The starting design is a 120-residue nanobody against a DUF3006 domain-containing protein from Bacillota.

Target sequence: MKGIIDRFEENFAIIELEDKKMINIDKNIIPKKAKEGDVINIEGDIITLNEKERERLKKEIDELTEDMWKE

Starting design: EVQLVESGGGLVKPGGSLRLSCAASGFSIDHSRMAWFRQAPGKEREFVSAISTTGTTNYADSVKGRFTISRDNAKNSLYLQMNSLRAEDTAVYYCAALVLRPPGRISEYWGQGTLVTVSS

This is the structural model for those sequences.
């Protein structure tokens, strides 16, 4: 299943699932390069970054913000 | 914890140059829209420059040709090269980010600012 890292706390990360439920995941099983806003795959205790969705998010943020922050 | 920390501000004479840096932590600038804004005393905060996730840049007319925005995704850092500085460029410069939180939510983050003073 997929989730988005909402924020990091001292010992865990708070993850927003696709159904908007929030879960906690131990920081030690999250890839160390992961940051807030990153999309992760959750398969039991195996947590991986979703690179395909990361590329989709790059396109989405640029599209959603194209009218913002310009003169 | 999301943080944007600007550095590189200082006192410089008209015609001089400065390079501002913004170190980001707690999120990846790789898939965020990044920008510089500035605020002079007694004035509203104004847009300076922005860069998309693919490197497309835009600039306020008042800085076009003199300022260059760039990013280094490996260092998670944003830069502003400021050349041919003028007294009117005196301001606190802010780094800013728009970070996507799907579905369709955008969070806006700001740094504390770094002071640039252009004076004889």
């Amino acid at each position: 299943m997929k989730g988005i890292i909402d924020r990091f706390e001292e010992n865990f990360a708070i993850i927003e699932l696709e159904d908007k439920k929030m879960i906690n995941i131990d920081k030690n099983i999250i890839p160390k390069k992961a940051k807030e806003g990153d999309v992760i795959n959750i398969e039991g205790d195996i947590i991986t970054l979703n690179e395909k969705e990361r590329e989709r998010l790059k396109k989405e943020i640029d599209e959603l913000t194209e009218d913002m922050w310009k003169e | 914890e999301v943080q944007l920390v600007e550095s590189g501000g200082g006192l410089v004479k008209p015609g001089g140059s400065l390079r501002l840096s913004c170190a980001a932590s707690g999120f990846s600038i790789d898939h965020s829209r990044m920008a510089w804004f500035r605020q002079a005393p007694g004035k509203e905060r104004e847009f300076v420059s922005a860069i998309s996730t693919t490197g497309t840049t835009n600039y306020a007319d008042s800085v076009k040709g003199r300022f260059t925005i760039s990013r280094d995704n490996a260092k998670n850092s944003l830069y502003l090269q400021m050349n041919s500085l003028r007294a009117e460029d005196t301001a606190v410069y802010y780094c800013a980010a728009l970070v996507l939180r799907p579905p369709g939510r955008i969070s806006e983050y700001w740094g504390q600012g770094t002071l640039v003073t252009v004076s004889s």

All structures and binding effects here are computed, and none has been tested experimentally. Numbering runs sequentially along each chain rather than by an antibody scheme, and residues are the binder's unless assigned to the target.

The nanobody lies along a target helix. CDR1 meets target R54 and K58, T53 in CDR2 hydrogen-bonds to target D62, and CDR3 covers target L57, I61 and L64. Beyond the helix, target W69 nestles among R33, A35, F37, F47, A96, L98 and E108.

With H31Y and P103S in place, the binder is predicted to outperform the starting design. H31 rested against target R54 and K58; the longer tyrosine keeps the former, reaches target G37 and hydrogen-bonds to target D38. S103 meets target E18 and K20, where proline had no steady partner. Either substitution could explain the gain, and both are kept.

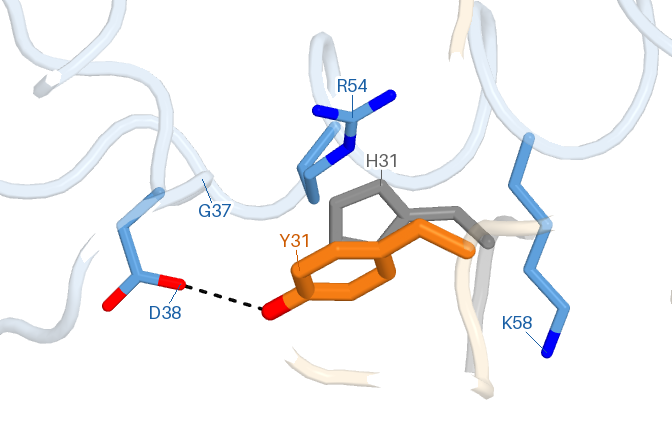
H31Y, with the old side chain gray, the new one orange, and target G37, D38, R54 and K58 blue. Each close-up shows one of several predicted models, with close polar atoms joined by dashes; a bond that most other predictions lack is treated as absent in the text.

The S52N/P102L mutant is expected to bind more avidly than the best design so far. N52 makes fuller contact with target D62. L102 trades target V39 and L57 for K2, G3 and E18 while keeping I4, so its longer nonpolar side chain may cover the target's strands better. Both substitutions carry forward.

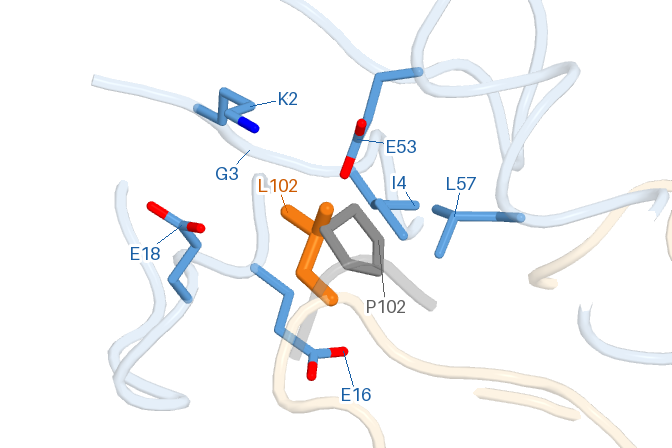
P102L beside target K2, G3, I4, E18 and L57.

With S28T and R33F, predicted affinity decreases. Phenylalanine still lies against target T65 and W69 but cannot reproduce arginine's hydrogen bonds to T65. T28 likewise loses a hydrogen bond to the backbone of target E36. Packing alone seems a poor replacement for these polar contacts.

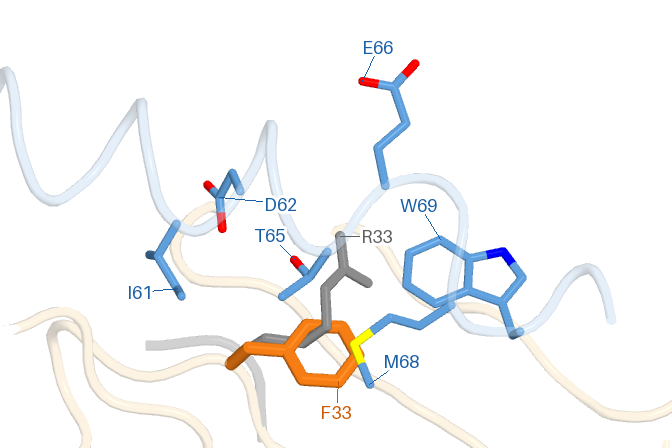
R33F near target T65, M68 and W69.

The Y31D/L98W variant is expected to show much weaker binding than the best design so far. D31 forms a salt bridge with target R54 but gives up target K35, G37 and D38. W98 touches the same residues as leucine, so its bulk brings no new partner and may crowd the site.

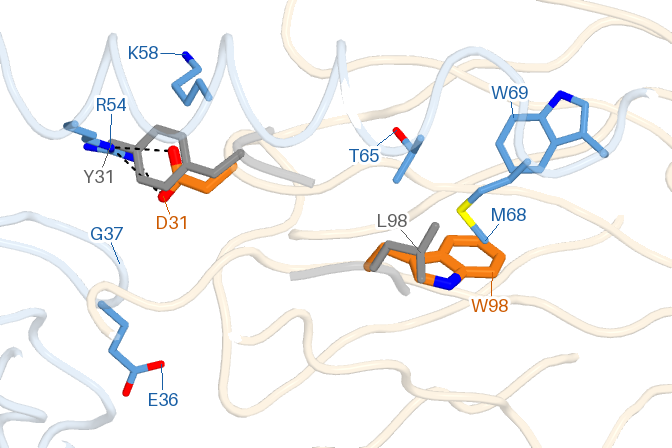
Y31D and L98W with target G37, R54, T65, M68 and W69.

Modelled binding by the T53E/L100H/L102I variant trails far behind the best design so far. No reliable placement emerges, so contacts cannot explain the result. Plausibly, glutamate is repelled by target D62, threonine's former hydrogen-bond partner, while histidine suits the helix's nonpolar face poorly.

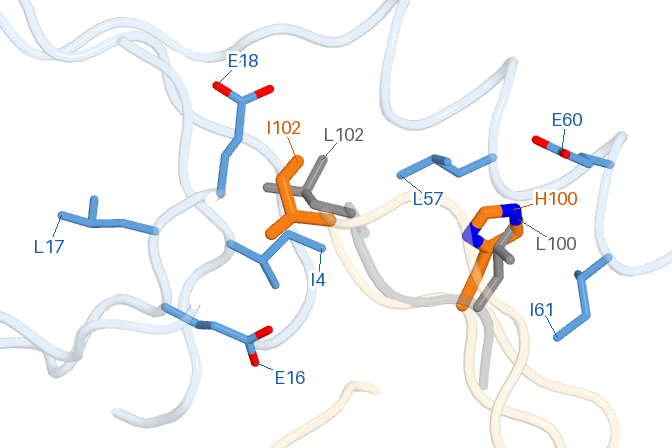
L102I and L100H with target I4, E18, L57, E60 and I61.

With Y31H, R33H and A97Y in place, the binder is predicted to underperform the best design so far by a wide margin. The histidines find other hydrogen bonds, but those to target D38 and T65 disappear, and Y97 gains no steady contact. Which partner a hydrogen bond reaches seems to matter.

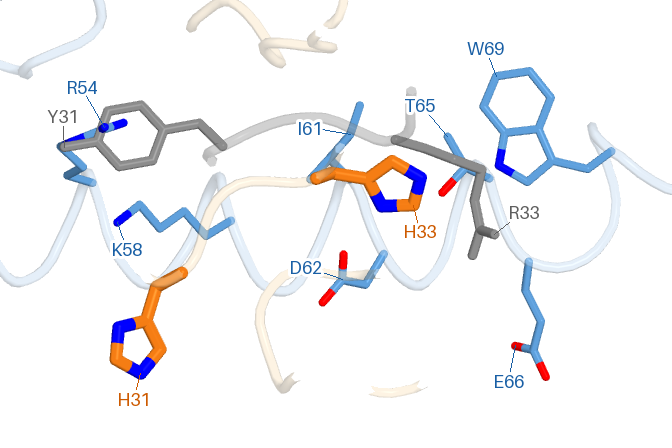
R33H and Y31H near target R54, K58, D62, T65 and W69.

The L98I/I106V mutant is expected to bind less avidly than the best design so far. I98 adds target I61 to its contacts, but the shorter V106 loses target L64. Even conservative substitutions may loosen the fit against a helix.

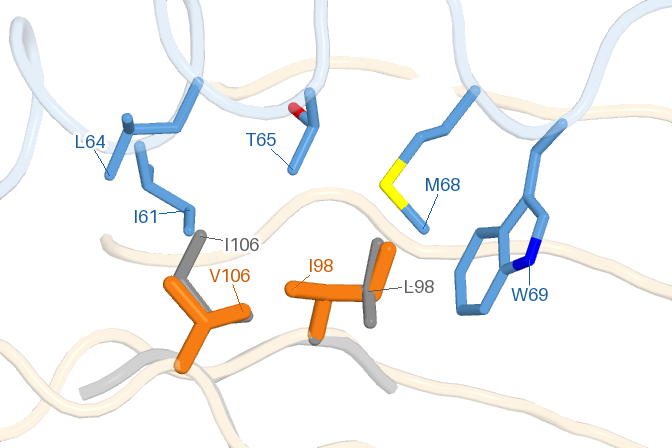
L98I and I106V against target I61, L64, T65, M68 and W69.

Given I29V, R33F and V99R, computed affinity falls sharply. R99 forms a salt bridge with target D6, where valine only grazed target I61, and position 29 stays out of steady contact. F33 again forfeits the hydrogen bonds to target T65, which may outweigh the new charge pair.

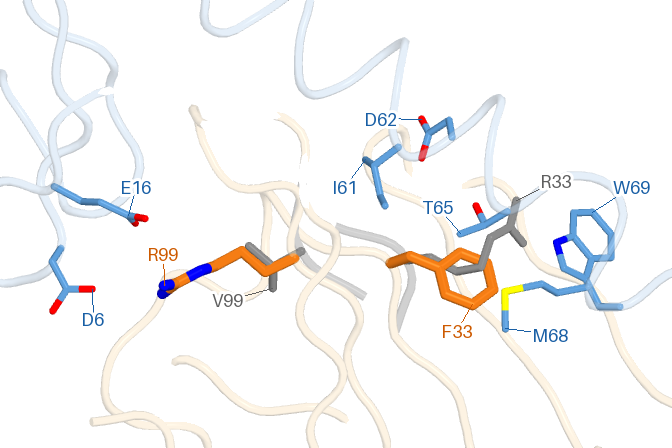
R33F and V99R with target D6, E16, T65 and W69.

The R33F/V99R/R101G variant is predicted to show far weaker binding than the best design so far. R99 again reaches target D6, and F33 again lacks the bonds to target T65. Glycine also removes the salt bridge between R101 and target E16, possibly adding to the cost.

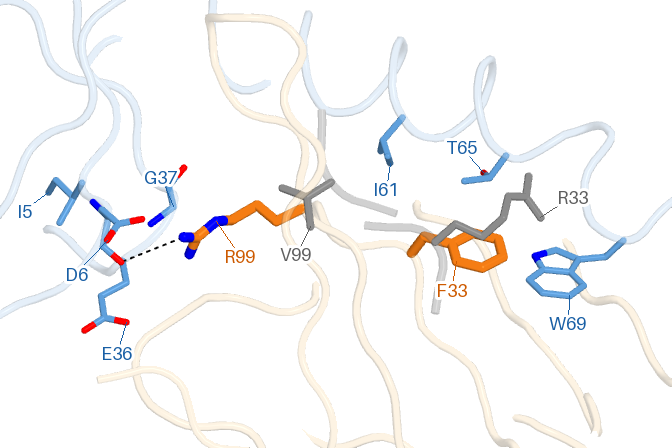
R33F and V99R with target D6, G37, T65 and W69.

Predicted binding by the G26H/S32L/V99R variant surpasses that of the best design so far. H26 leans on target R7 and retains the backbone hydrogen bond to target E36, while L32 has no steady partner. R99 now bridges both target D6 and E16, a good match for this acidic patch. Its presence here alongside R33 suggests that the earlier V99R mutants suffered from their other substitutions. All three changes are kept.

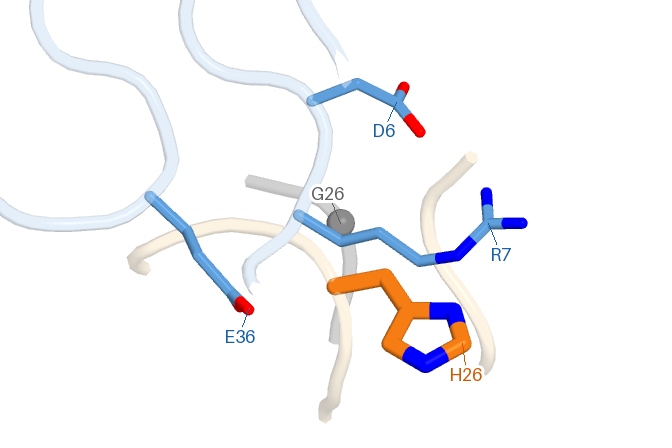
G26H beside target D6, R7 and E36.

With F27L and R33Q in place, the modelled binder greatly underperforms the best design so far. L27 loses the ring's packing against target I4 and G37, along with a backbone hydrogen bond to target E36. Q33 still hydrogen-bonds to target T65 but, perhaps being too short, misses the target backbone at T65 and M68.

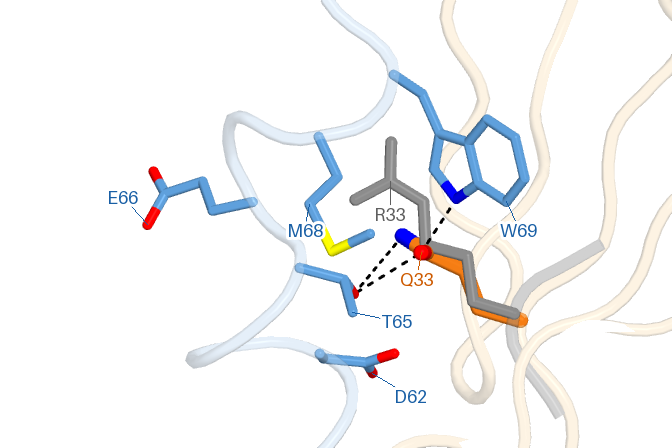
R33Q near target T65, M68 and W69.

The F27L/A97M/S103D mutant is expected to bind much less avidly than the best design so far. D103 gains a salt bridge with target K20, and M97, like alanine, only brushes target W69. Meanwhile, positions 26 and 27 both lose their backbone bonds to target E36, suggesting that the F27 ring helps seat CDR1.

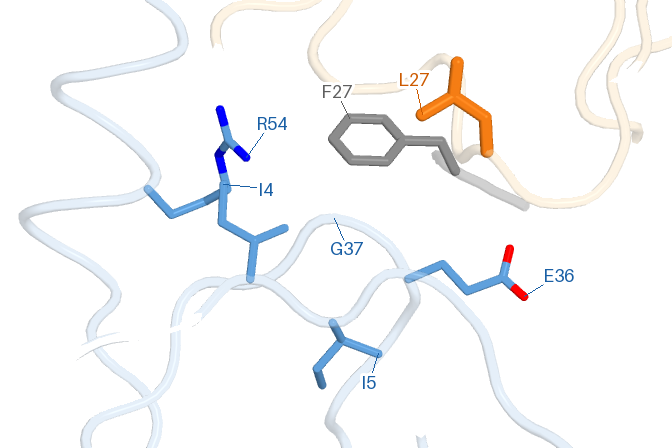
F27L beside target I4, E36 and G37.

With A96K and I106F, predicted affinity drops steeply. The contacts do not clearly explain this: K96 still touches target W69, and F106 adds target T65. Burying a charge beside the tryptophan, or crowding the helix with a ring, could be responsible.

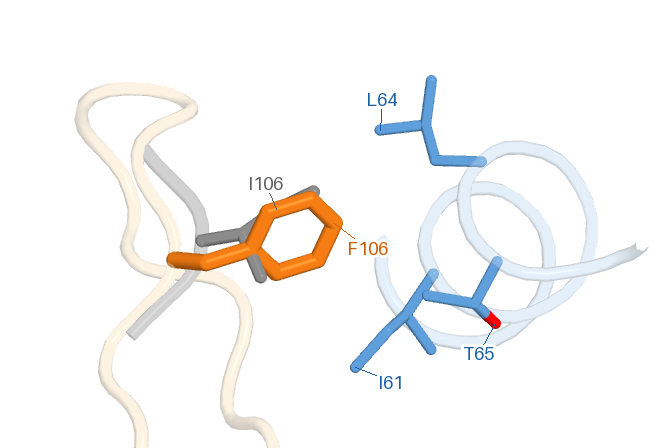
I106F against target I61, L64 and T65.

The F27S/Y31V/L100H variant is expected to show weaker binding than the best design so far. Removing both aromatic rings strips away packing on target I4, K35 and G37 and the hydrogen bond to target D38. H100 bonds to target E60 but leaves target L64, apparently too little compensation.

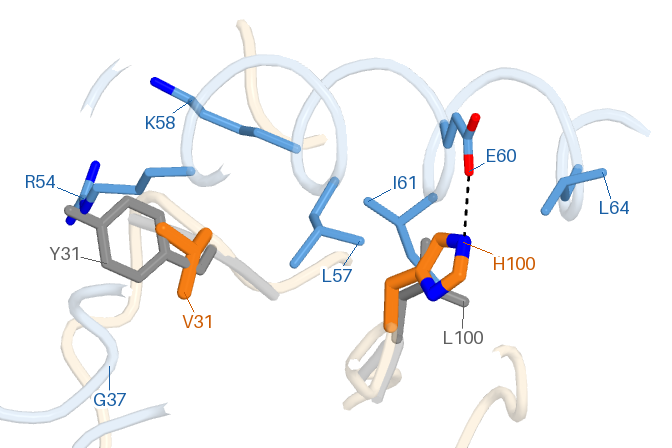
L100H and Y31V with target G37, R54, L57, E60 and L64.

Computed binding by the H26G/R33P variant lags far behind the best design so far. G26 loses target R7 and the bond to target E36. Proline has no hydrogen-bond donor and touches only target I61, abandoning arginine's contacts with target T65, M68 and W69. Both ends of CDR1 probably suffer.

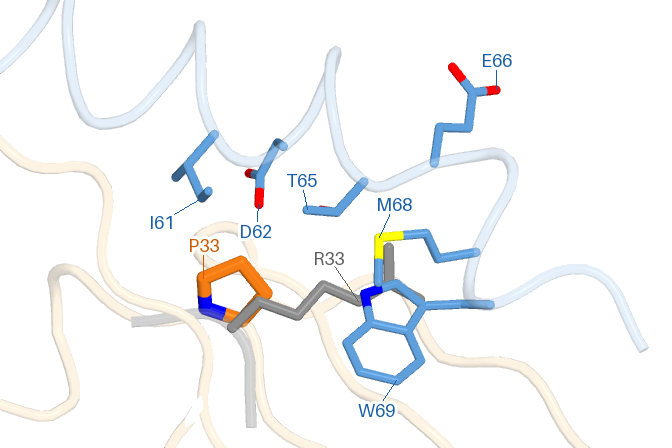
R33P near target I61, T65, M68 and W69.

With D30N and Y59F in place, the binder is predicted to underperform the best design so far. Neutral N30 exchanges a salt bridge with target K35 for a hydrogen bond to target K58. Position 59 hardly meets target E71 in either form, making the lost charge the likelier cause.

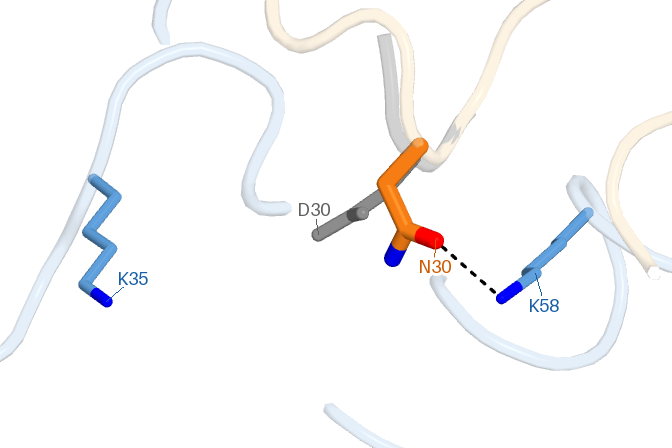
D30N with target K35 and K58.

The R99I/R101G mutant is expected to bind less avidly than the best design so far. The arginines' salt bridges to the target's D6 and E16 patch vanish, and their replacements merely skim the surface. Extra packing elsewhere in CDR3 apparently cannot make up for them.

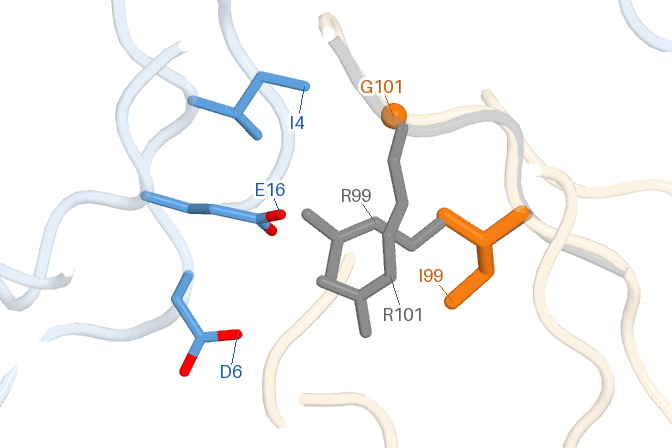
R99I and R101G near target I4, D6 and E16.

The best design overall carries G26H, H31Y, S32L, S52N, V99R, P102L and P103S, and is predicted to bind far better than the start, with a confidently modelled interface.

Final design: EVQLVESGGGLVKPGGSLRLSCAASHFSIDYLRMAWFRQAPGKEREFVSAINTTGTTNYADSVKGRFTISRDNAKNSLYLQMNSLRAEDTAVYYCAALRLRLSGRISEYWGQGTLVTVSS

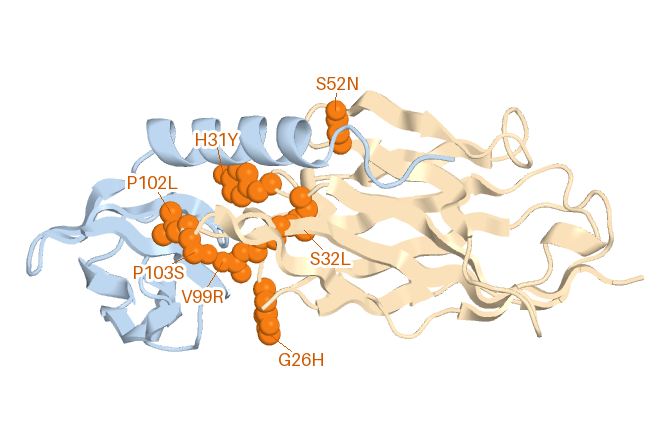
The final complex, with the target pale blue, the binder pale orange and side chains that differ from the start as orange spheres.

The predictions favor a binder that holds the target's helix and W69 while reaching across to its strands. Because substitutions always came in groups, individual preferences remain inferences. Along the helix, the favored residues are aliphatic L98, L100 and I106, with neutral, polar N52 and T53 facing target D62. Around target W69, they are small A35 and A96, aromatic F37 and F47, and the long donor R33, which reaches the target backbone. Toward the strands, the models favor rings at 26, 27 and 31, leucine at 102, an acid at 30 for target K35, and arginines at 99 and 101 for the target's acidic patch.

The predictions argue against replacing R33, shrinking the CDR1 rings, removing those matched charges, or adding bulk or charge beside target W69. A new salt bridge or hydrogen bond is seldom predicted to pay when the same mutant gives up these anchors.